Engineer: The target is a methyltransferase domain-containing protein from a Rhodobacterales bacterium. The site spans strands, loops and helices, and the binder is a nanobody, numbered sequentially rather than by an antibody scheme.

Target: MKNQELAFTSNEGDNWFIRNKSKIKENSAEISLLCNWLMPYQNQISTILEIGSGPGNKLAQICWQLNAMGWGVEPSKKAVDFANKNYNKNCKFTVATADNLSFLNVTFDLVHFGFCLYLVSRNKINTVIKQADKLVKPGKFLSIIDFDPRTSFENDYVHFEGLKSYKNNYYKMFCDLGNYSLINKFSFSEKSFCFSKKEDDRICLTLLYKEN

Starting nanobody: EVQLVESGGGLVQAGDSLRLSCTASGRISDDYAMAWFRQAPGKEREFVSVIVGPRQATDYADSVRGRFSISADSAKNTVYLQMNSLKPEDTAVYYCAVRDDWDIRGVYDRDHYAHWGQGTQVTVSS

Predicted complex (target, then binder):
């Protein structure tokens, strides 16, 4: 499907939020790990963007741990309304898709992809990567949580007929731009927060440095 | 109505320090941004530093990063700007500004601040 972003803005974004509202955690282990990786650089991190911010809890944790200002973008209006109601102390949230972020008109010390790249339409993925790169200040950071497959592949998305999920090593797409260096990668399963021998269970958190 | 009063300006030598204060009277929301801007002669008012509540996250213009430090005393409705290693190019009128309901784009933009102090002069001689 060439326009999955519209499906998430108009329907599946809100459906995802409704299905997952009861599972919202205030202290996610992968976010604590990200913040530990960034702690040596805390004085350089004042502004944070999360792309795919969902209900806002993860951006709120990042901003609390790093004492930073956050902006989250999320296609679900229901999730954004929840996030602005519950996590508004150092964070603000706006309805948007990953392919249409020019309205931000600022750059950030950290750009974090919140487990959303696997759902971006393939005809838009290069636009999303290029826009995110422009949103990272030179000499600052990009992080991604997403699937950790050995090779890229696509599946039917189980929650919305006609949508696809695209498992890939998305941090490599930033490295391929030529101006990012991988700092850290941690592969784990949601069940154990440990490396899984089962490839299909693998998720990774990656931290990248944008070269000057 | 919010009123802002700056103090602490003066004439100093290059390399010296100064501490500016900005006290707000009236009601300020917990979701505030308080910022310092400065205006050198013949120049436009430019961003210096910001602190946002209630968790007091901060940011700085690149020209002052590492030399200036912003802090707040919420009990006194006061924001401070500690200015170290002052240079002649720091010479300006320093203005305090406040805004309720901040956002990241707006905290750096003078046109998005509703309430301003009268300014305090800082002069750094070589």
């Amino acid at each position: 499907m060439k326009n999955q972003e519209l499906a998430f803005t108009s329907n599946e974004g809100d459906n995802w939020f409704i299905r997952n509202k009861s599972k919202i955690k205030e202290n996610s282990a992968e976010i604590s790990l990200l913040c530990n990786w960034l702690m040596p650089y805390q004085n350089q991190i004042s502004t944070i963007l999360e792309i795919g911010s969902g209900p806002g809890n993860k951006l709120a944790q990042i901003c609390w741990q790093l004492n930073a200002m956050g902006w989250g973008v999320e296609p679900s209006k229901k999730a954004v309304d929840f996030a602005n109601k519950n996590y508004n102390k150092n964070c603000k949230f706006t309805v948007a898709t990953a392919d249409n972020l020019s309205f931000l008109n600022v750059t950030f010390d950290l750009v974090h992809f919140g487990f959303c790249l696997y759902l971006v339409s393939r005809n838009k993925i290069n636009t999303v990567i290029k826009q995110a790169d422009k949103l990272v200040k030179p000499g600052k950071f990009l992080s991604i949580i997403d699937f950790d497959p050995r090779t890229s592949f696509e599946n039917d998305y189980v929650h919305f007929e006609g949508l696809k999920s695209y498992k890939n090593n998305y941090y490599k797409m930033f490295c391929d731009l030529g101006n990012y260096s991988l700092i850290n990668k941690f592969s784990f399963s949601e069940k154990s927060f440990c490396f899984s021998k089962k490839e299909d269970d693998r998720i990774c958190l990656t931290l990248l440095y944008k070269e000057n | 109505e919010v009123q802002l009063v700056e103090s602490g300006g003066g004439l100093v030598q290059a390399g010296d320090s100064l501490r500016l204060s900005c006290t707000a009277s009236g009601r300020i929301s917990d979701d505030y941004a308080m910022a310092w801007f400065r205006q050198a002669p013949g120049k436009e008012r430019e961003f210096v530093s910001v602190i946002v509540g209630p968790r007091q996250a901060t940011d700085y213009a690149d020209s002052v990063r590492g030399r200036f430090s912003i802090s707040a005393d919420s009990a006194k409705n006061t924001v401070y700007l500690q200015m170290n290693s002052l240079k002649p190019e720091d010479t300006a009128v320093y203005y305090c500004a406040v805004r309720d309901d901040w956002d990241i784009r707006g905290v750096y933009d003078r046109d998005h601040y509703a309430h301003w102090g009268q300014g305090t002069q800082v002069t750094v001689s070589s």

Analyst: Every structure and binding outcome here is computed, not measured. Each variant is compared with the parent, the best design so far.

Engineer: Binder D31, in CDR1, forms a salt bridge with target K92. With D31S, would the binder hold on more firmly?

Analyst: No, less firmly, by prediction. Serine hydrogen-bonds to K92, while binder R105 loses its contact with target V106. The small hydroxyl side chain seems not to make up for the lost charge pair.

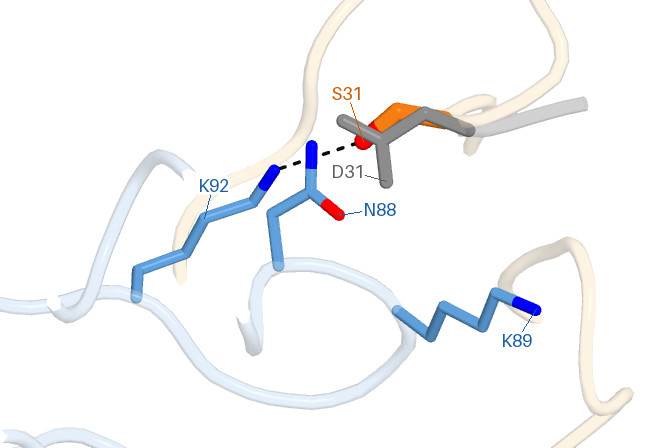
D31S beside target N88, K89 and K92, with the old side chain gray, the new one orange and target residues blue. Throughout, dashed lines are the polar contacts of just the one model drawn; the discussion ignores those that don't recur across predictions.

Engineer: Binder R55 in CDR2 lies against target W64 and N90, and W102 in CDR3 against target M69, N90 and K92. Any binding benefit from R55V+W102E?

Analyst: None. It's a large predicted liability, with no reliable placement on the target. Losing two broad contact surfaces may be why, though neither substitution is isolated.

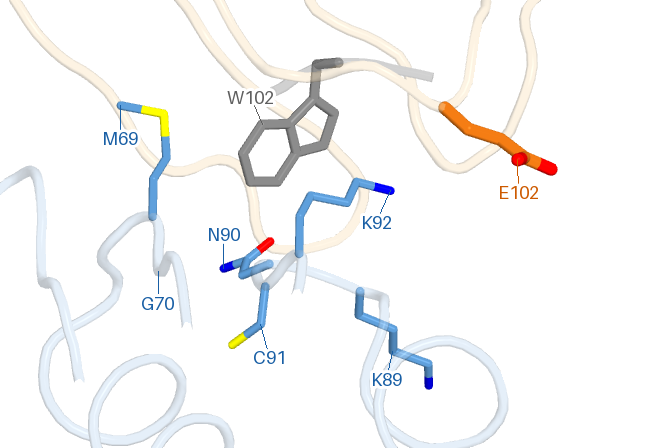
W102E, overlaid on the parent's pose, near target M69, N90 and K92.

Engineer: Back to binder D31, the partner of target K92. Should D31N be considered a gain-of-binding variant?

Analyst: No, predicted binding falls sharply, and the binding geometry becomes uncertain. Asparagine keeps aspartate's size without its charge, and presumably offers nothing in exchange.

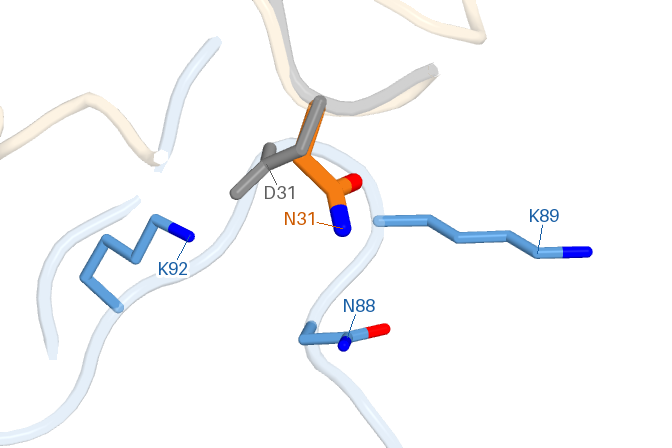
D31N beside target N88, K89 and K92.

Engineer: D31N+V50Y+P54M+I104A also changes binder V50, which grazes target M69, P54, which rests on target K89, and I104, which nestles among target T47, M69, G70, W71 and F108. Does it favour or disfavour binding?

Analyst: It strongly disfavours modelled binding, leaving no dependable pose. Alanine probably underfills that largely hydrophobic patch, but D31N is already damaging alone.

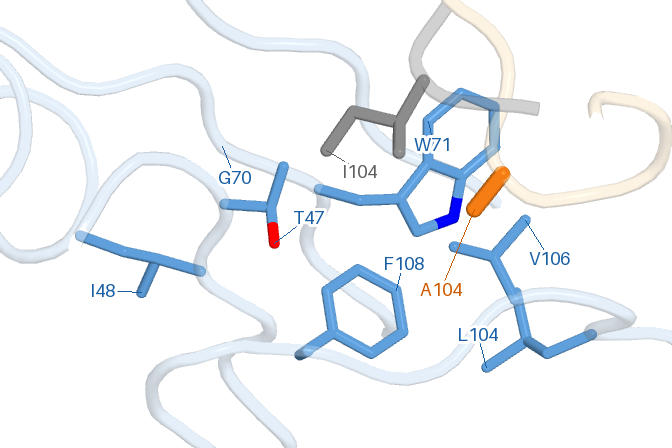
I104A among target T47, G70, W71 and F108.

Engineer: Binder Q56 brushes target N67. Binder R105 meets target W71 and V106 and hydrogen-bonds to the target's F103 backbone. Is Q56H+R105Y a weaker or stronger partner?

Analyst: Much weaker, the prediction suggests, with no clear docking. A rigid ring may fit poorly where arginine can bend, although histidine could share the blame.

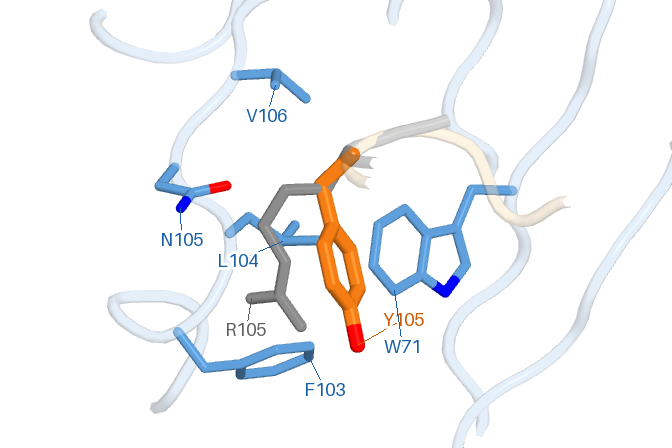
R105Y near target W71, F103 and V106.

Engineer: Q56G+D103L+R105N+V107I changes those two positions again, plus binder D103, which has no steady contact, and V107, which skims target M69. Does it leave binding unchanged?

Analyst: No, predicted binding goes up, and this becomes the parent. L103 lies against target W71 and K92, and I107 against M69. Binder N105 keeps the W71 and V106 contacts but bonds to the target's L104 backbone, while G56 only brushes target N67 and N90. Added hydrophobic contact is a plausible reason, though no single substitution can take the credit.

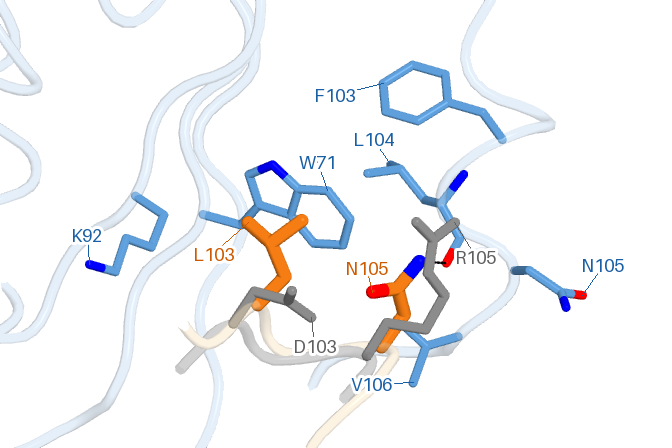
R105N and D103L near target W71, K92, L104 and V106.

Engineer: Binder R55 still leans on target W64 and N90. Would R55Q give a firmer hold?

Analyst: No, the predicted hold is about as firm as before, so the parent stays. Glutamine keeps both contacts, and binder D101 regains a salt bridge with target K92. Arginine's charge seems dispensable here.

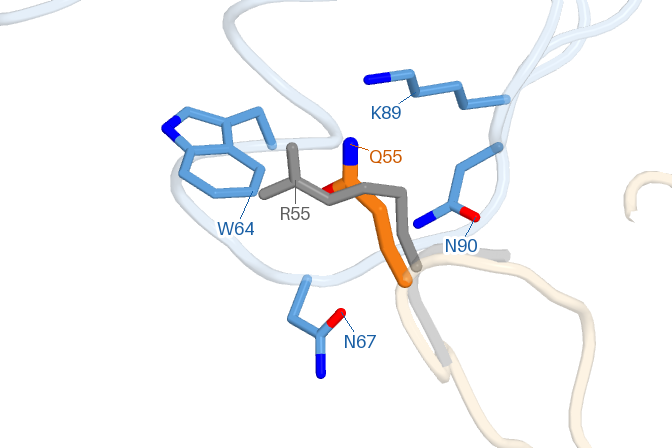
R55Q beside target W64, N67 and N90.

Engineer: Binder D59, in CDR2, touches and hydrogen-bonds to target S46. Any benefit from D59Y?

Analyst: None. Predicted binding drops steeply, with no trustworthy pose. Tyrosine is probably too bulky to reproduce that short polar contact.

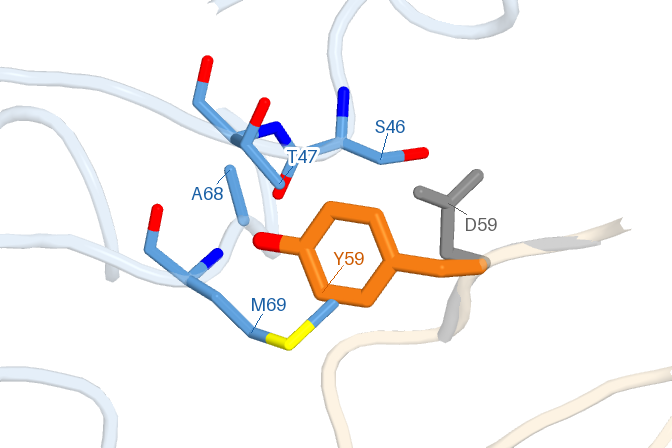
D59Y, overlaid on the parent's pose, near target S46 and T47.

Engineer: Binder G56 brushes target N67 and N90, and T58 makes a backbone hydrogen bond to target S46. Binder N105 meets target W71, V106 and L104, and I107 meets M69. Does G56H+T58A+N105P+I107V count as gaining binding?

Analyst: No, it loses heavily in the prediction. H56 grazes N67 and A58 keeps the backbone bond, but P105 retains only W71, V107 lets go of M69, and binder L103 leaves W71. Proline cannot donate a hydrogen bond and valine has less reach, so the damage may lie in CDR3. Binder R65 also comes near the like-charged target K137.

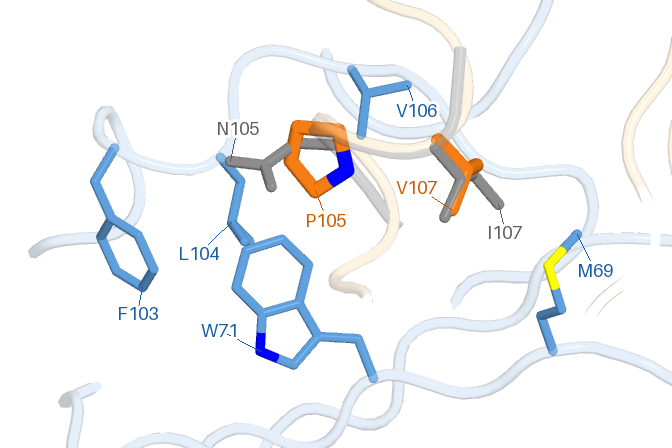
N105P and I107V near target M69, W71, L104 and V106.

Engineer: Binder L103 sits against target W71 and K92. Does L103I favour or disfavour binding?

Analyst: It disfavours predicted binding. Isoleucine makes no steady contact. Binder N105 also loses target V106 and trades its bond to target L104 for bonds to the backbones of target F103 and N105. Branching nearer the backbone may shift the loop, so shape seems to matter alongside hydrophobicity.

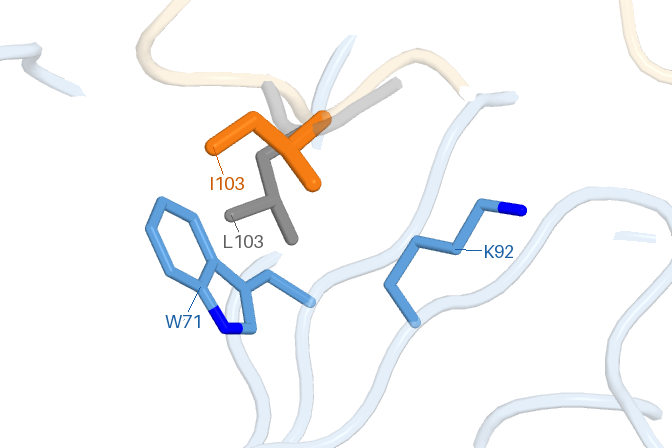
L103I beside target W71 and K92.

Engineer: In this parent, binder D31 still pairs with target K92. Is the D31S variant a weaker or stronger partner now?

Analyst: Far weaker, as modelled, and without a settled pose. The revised CDR3 apparently does not compensate for serine here.

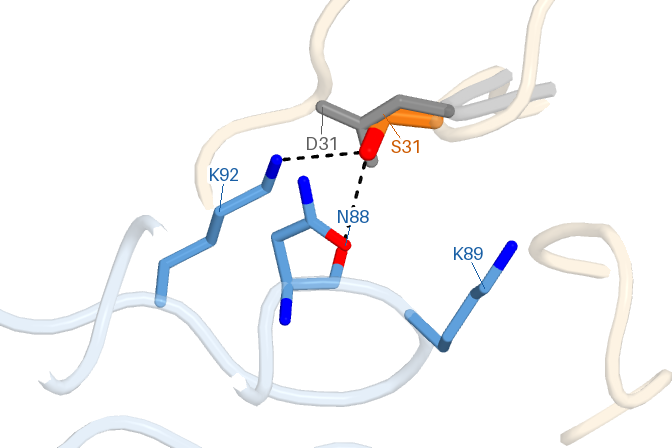
D31S near target N88, K89 and K92.

Engineer: P54L+L103F+N105D+I107V alters the binder's contact with target K89 and its CDR3 contacts around target W71 and M69. Is binding unchanged?

Analyst: No, computed binding goes far down, and no convincing pose emerges. Aspartate's side chain cannot donate a hydrogen bond to a backbone carbonyl as asparagine's can, but that is only one possible cause.

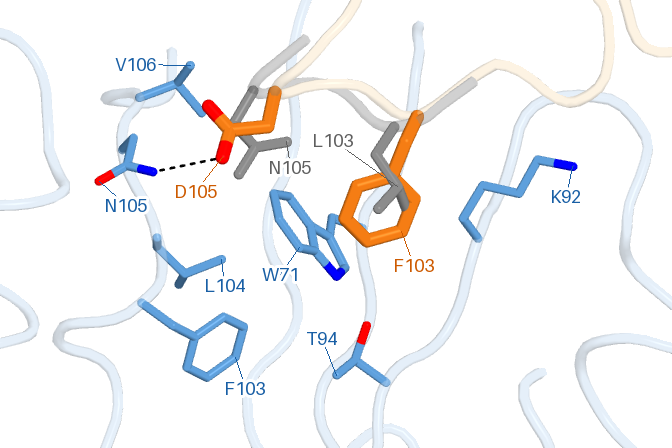
N105D and L103F near target W71, K92, L104 and V106.

Engineer: R55M+L103Y+N105W+I107V changes the same CDR3 positions, plus the binder arginine beside target W64 and N90. Would it grip more firmly?

Analyst: No, far less firmly, by prediction, with its placement unresolved. Two larger aromatics may crowd target W71, although the substitutions cannot be separated.

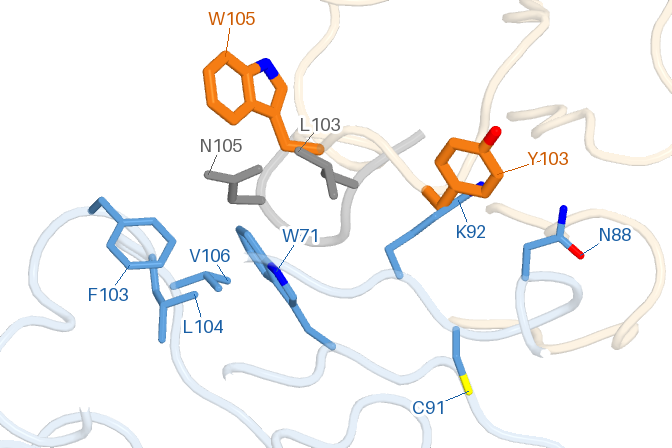
N105W and L103Y, overlaid on the parent's pose, near target W71, K92 and V106.

Engineer: Binder I104 occupies the patch formed by target T47, M69, G70, W71 and F108. Any benefit from I104V?

Analyst: None. It's a major predicted liability, with no reliable pose. Valine is just one carbon smaller, which suggests the patch needs filling closely. That also fits the earlier variant containing I104A.

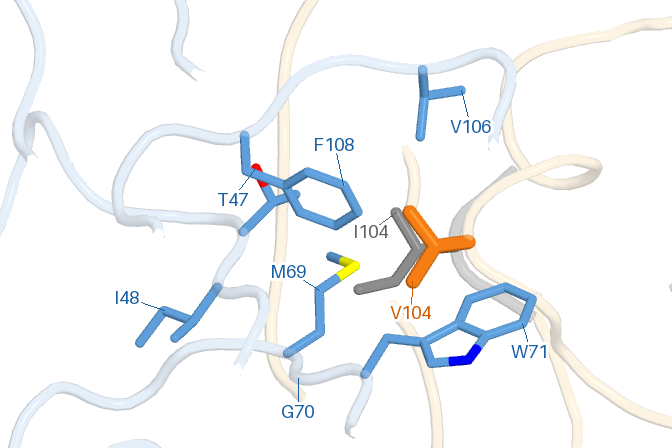
I104V among target T47, M69, G70, W71 and F108.

Engineer: Binder V52 rests on target M69, and binder Y108 lightly touches target T47 and M69. Is V52K+Y108W a gain-of-binding variant?

Analyst: No, the predicted loss is large and the docking uncertain. Lysine may bury a charge against methionine, or tryptophan may lack room.

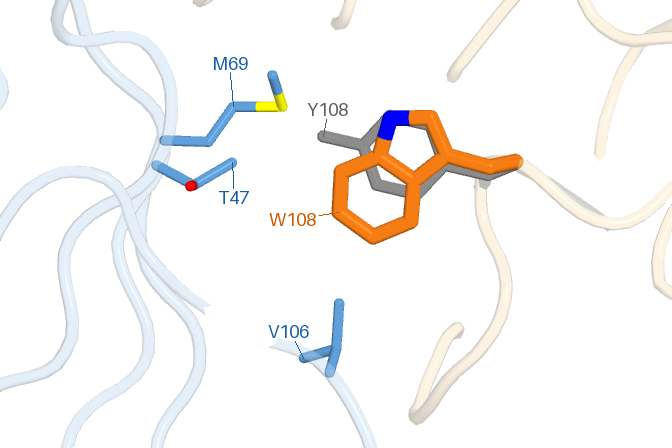
Y108W, overlaid on the parent's pose, near target T47, M69 and V106.

Engineer: Binder T58 has that backbone bond to target S46. Does T58A alone favour or disfavour binding?

Analyst: It favours predicted binding and is carried forward. Alanine keeps the bond. Binder R55 leaves target N90 and gains a backbone hydrogen bond to target N67, which binder A57 now touches too. A smaller side chain may let CDR2 settle differently. The earlier loss involving T58A therefore probably comes from the accompanying substitutions.

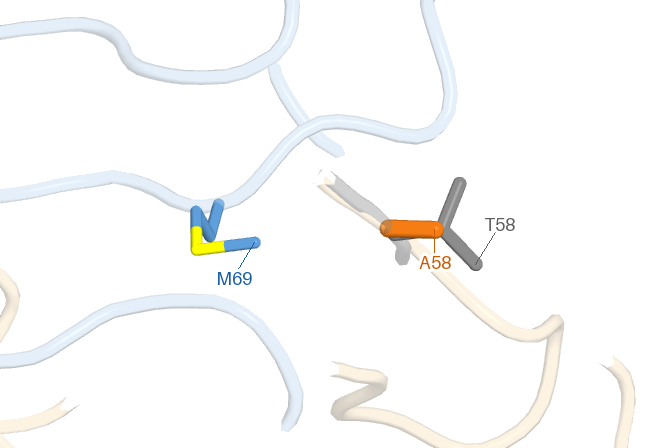
T58A near target M69.

Engineer: Binder D31 retains its salt bridge to target K92, while binder R99, in CDR3, has no steady target contact. Is D31T+R99L a weaker or stronger partner?

Analyst: Stronger, the prediction suggests, and it becomes the parent. T31 lies against target N88 and K89 and makes a backbone hydrogen bond to K92. Binder D30 gains contact with K89, and W102 with target C91. Threonine's methyl group may provide packing that serine and asparagine cannot, offsetting the lost salt bridge. L99 makes no steady contact but could act indirectly, so the credit belongs to the pair.

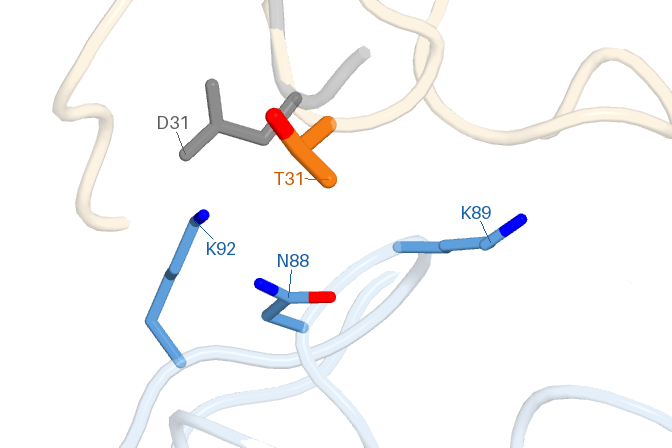
D31T beside target N88, K89 and K92.

Engineer: Binder G56 just grazes target N67. Does G56D leave binding unchanged?

Analyst: No, predicted binding goes down sharply. Aspartate still grazes N67, but binder R55 loses a hydrogen bond to the target's W64 backbone, and binder D30 and T31 lose their packing against target K89 and N88, respectively. The local contact doesn't explain this. Glycine may permit a loop shape that aspartate disturbs.

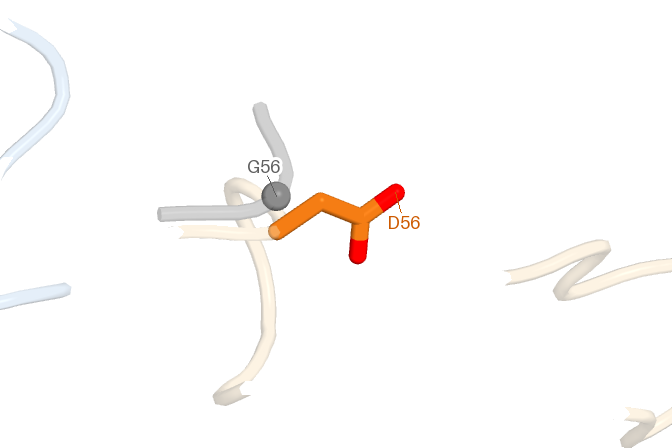
G56D, with no target residue close enough to be drawn.

Engineer: Which design comes out best overall?

Analyst: The one carrying D31T+Q56G+T58A+R99L+D103L+R105N+V107I. Its predicted binding is far better than the starting design's, and its interface is modelled with confidence.

Final nanobody: EVQLVESGGGLVQAGDSLRLSCTASGRISDTYAMAWFRQAPGKEREFVSVIVGPRGAADYADSVRGRFSISADSAKNTVYLQMNSLKPEDTAVYYCAVLDDWLINGIYDRDHYAHWGQGTQVTVSS

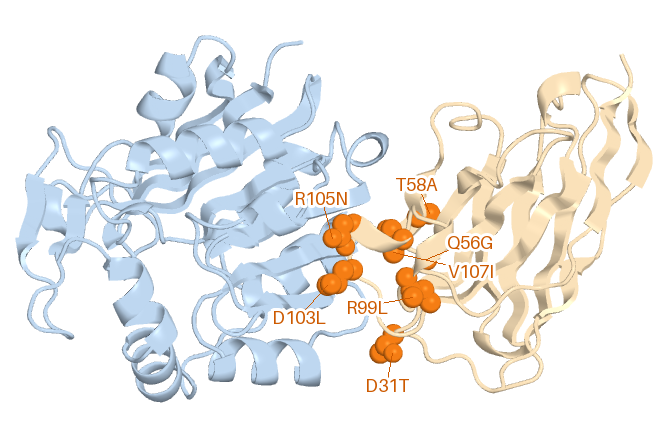
The final complex, with the target pale blue, the binder pale orange and side chains that differ from the start as orange spheres.

Engineer: What does this target want from a binder?

Analyst: The predictions favour a closely fitted, mostly hydrophobic CDR3 around target M69 and W71. That means isoleucine at binder position 104 and leucine at 103, where even near relatives do worse, flanked by W102 and I107. Binder N105 adds a compact hydrogen-bonding group for the target backbone, though the evidence at 102, 105 and 107 comes only from combined substitutions.

In CDR2, they favour aspartate at 59 for target S46, small residues at 56 and 58, and arginine or glutamine at 55 against target W64, with V52 and P54 retained. In CDR1, position 31 does best engaging target K92, either as aspartate or, better, as threonine together with R99L.

They disfavour serine or asparagine at binder position 31, aspartate at 56, tyrosine at 59, isoleucine at 103 and shrinking the side chain at 104. Combinations that put aromatics at 103 or 105, or proline or aspartate at 105, are also predicted to bind much less well.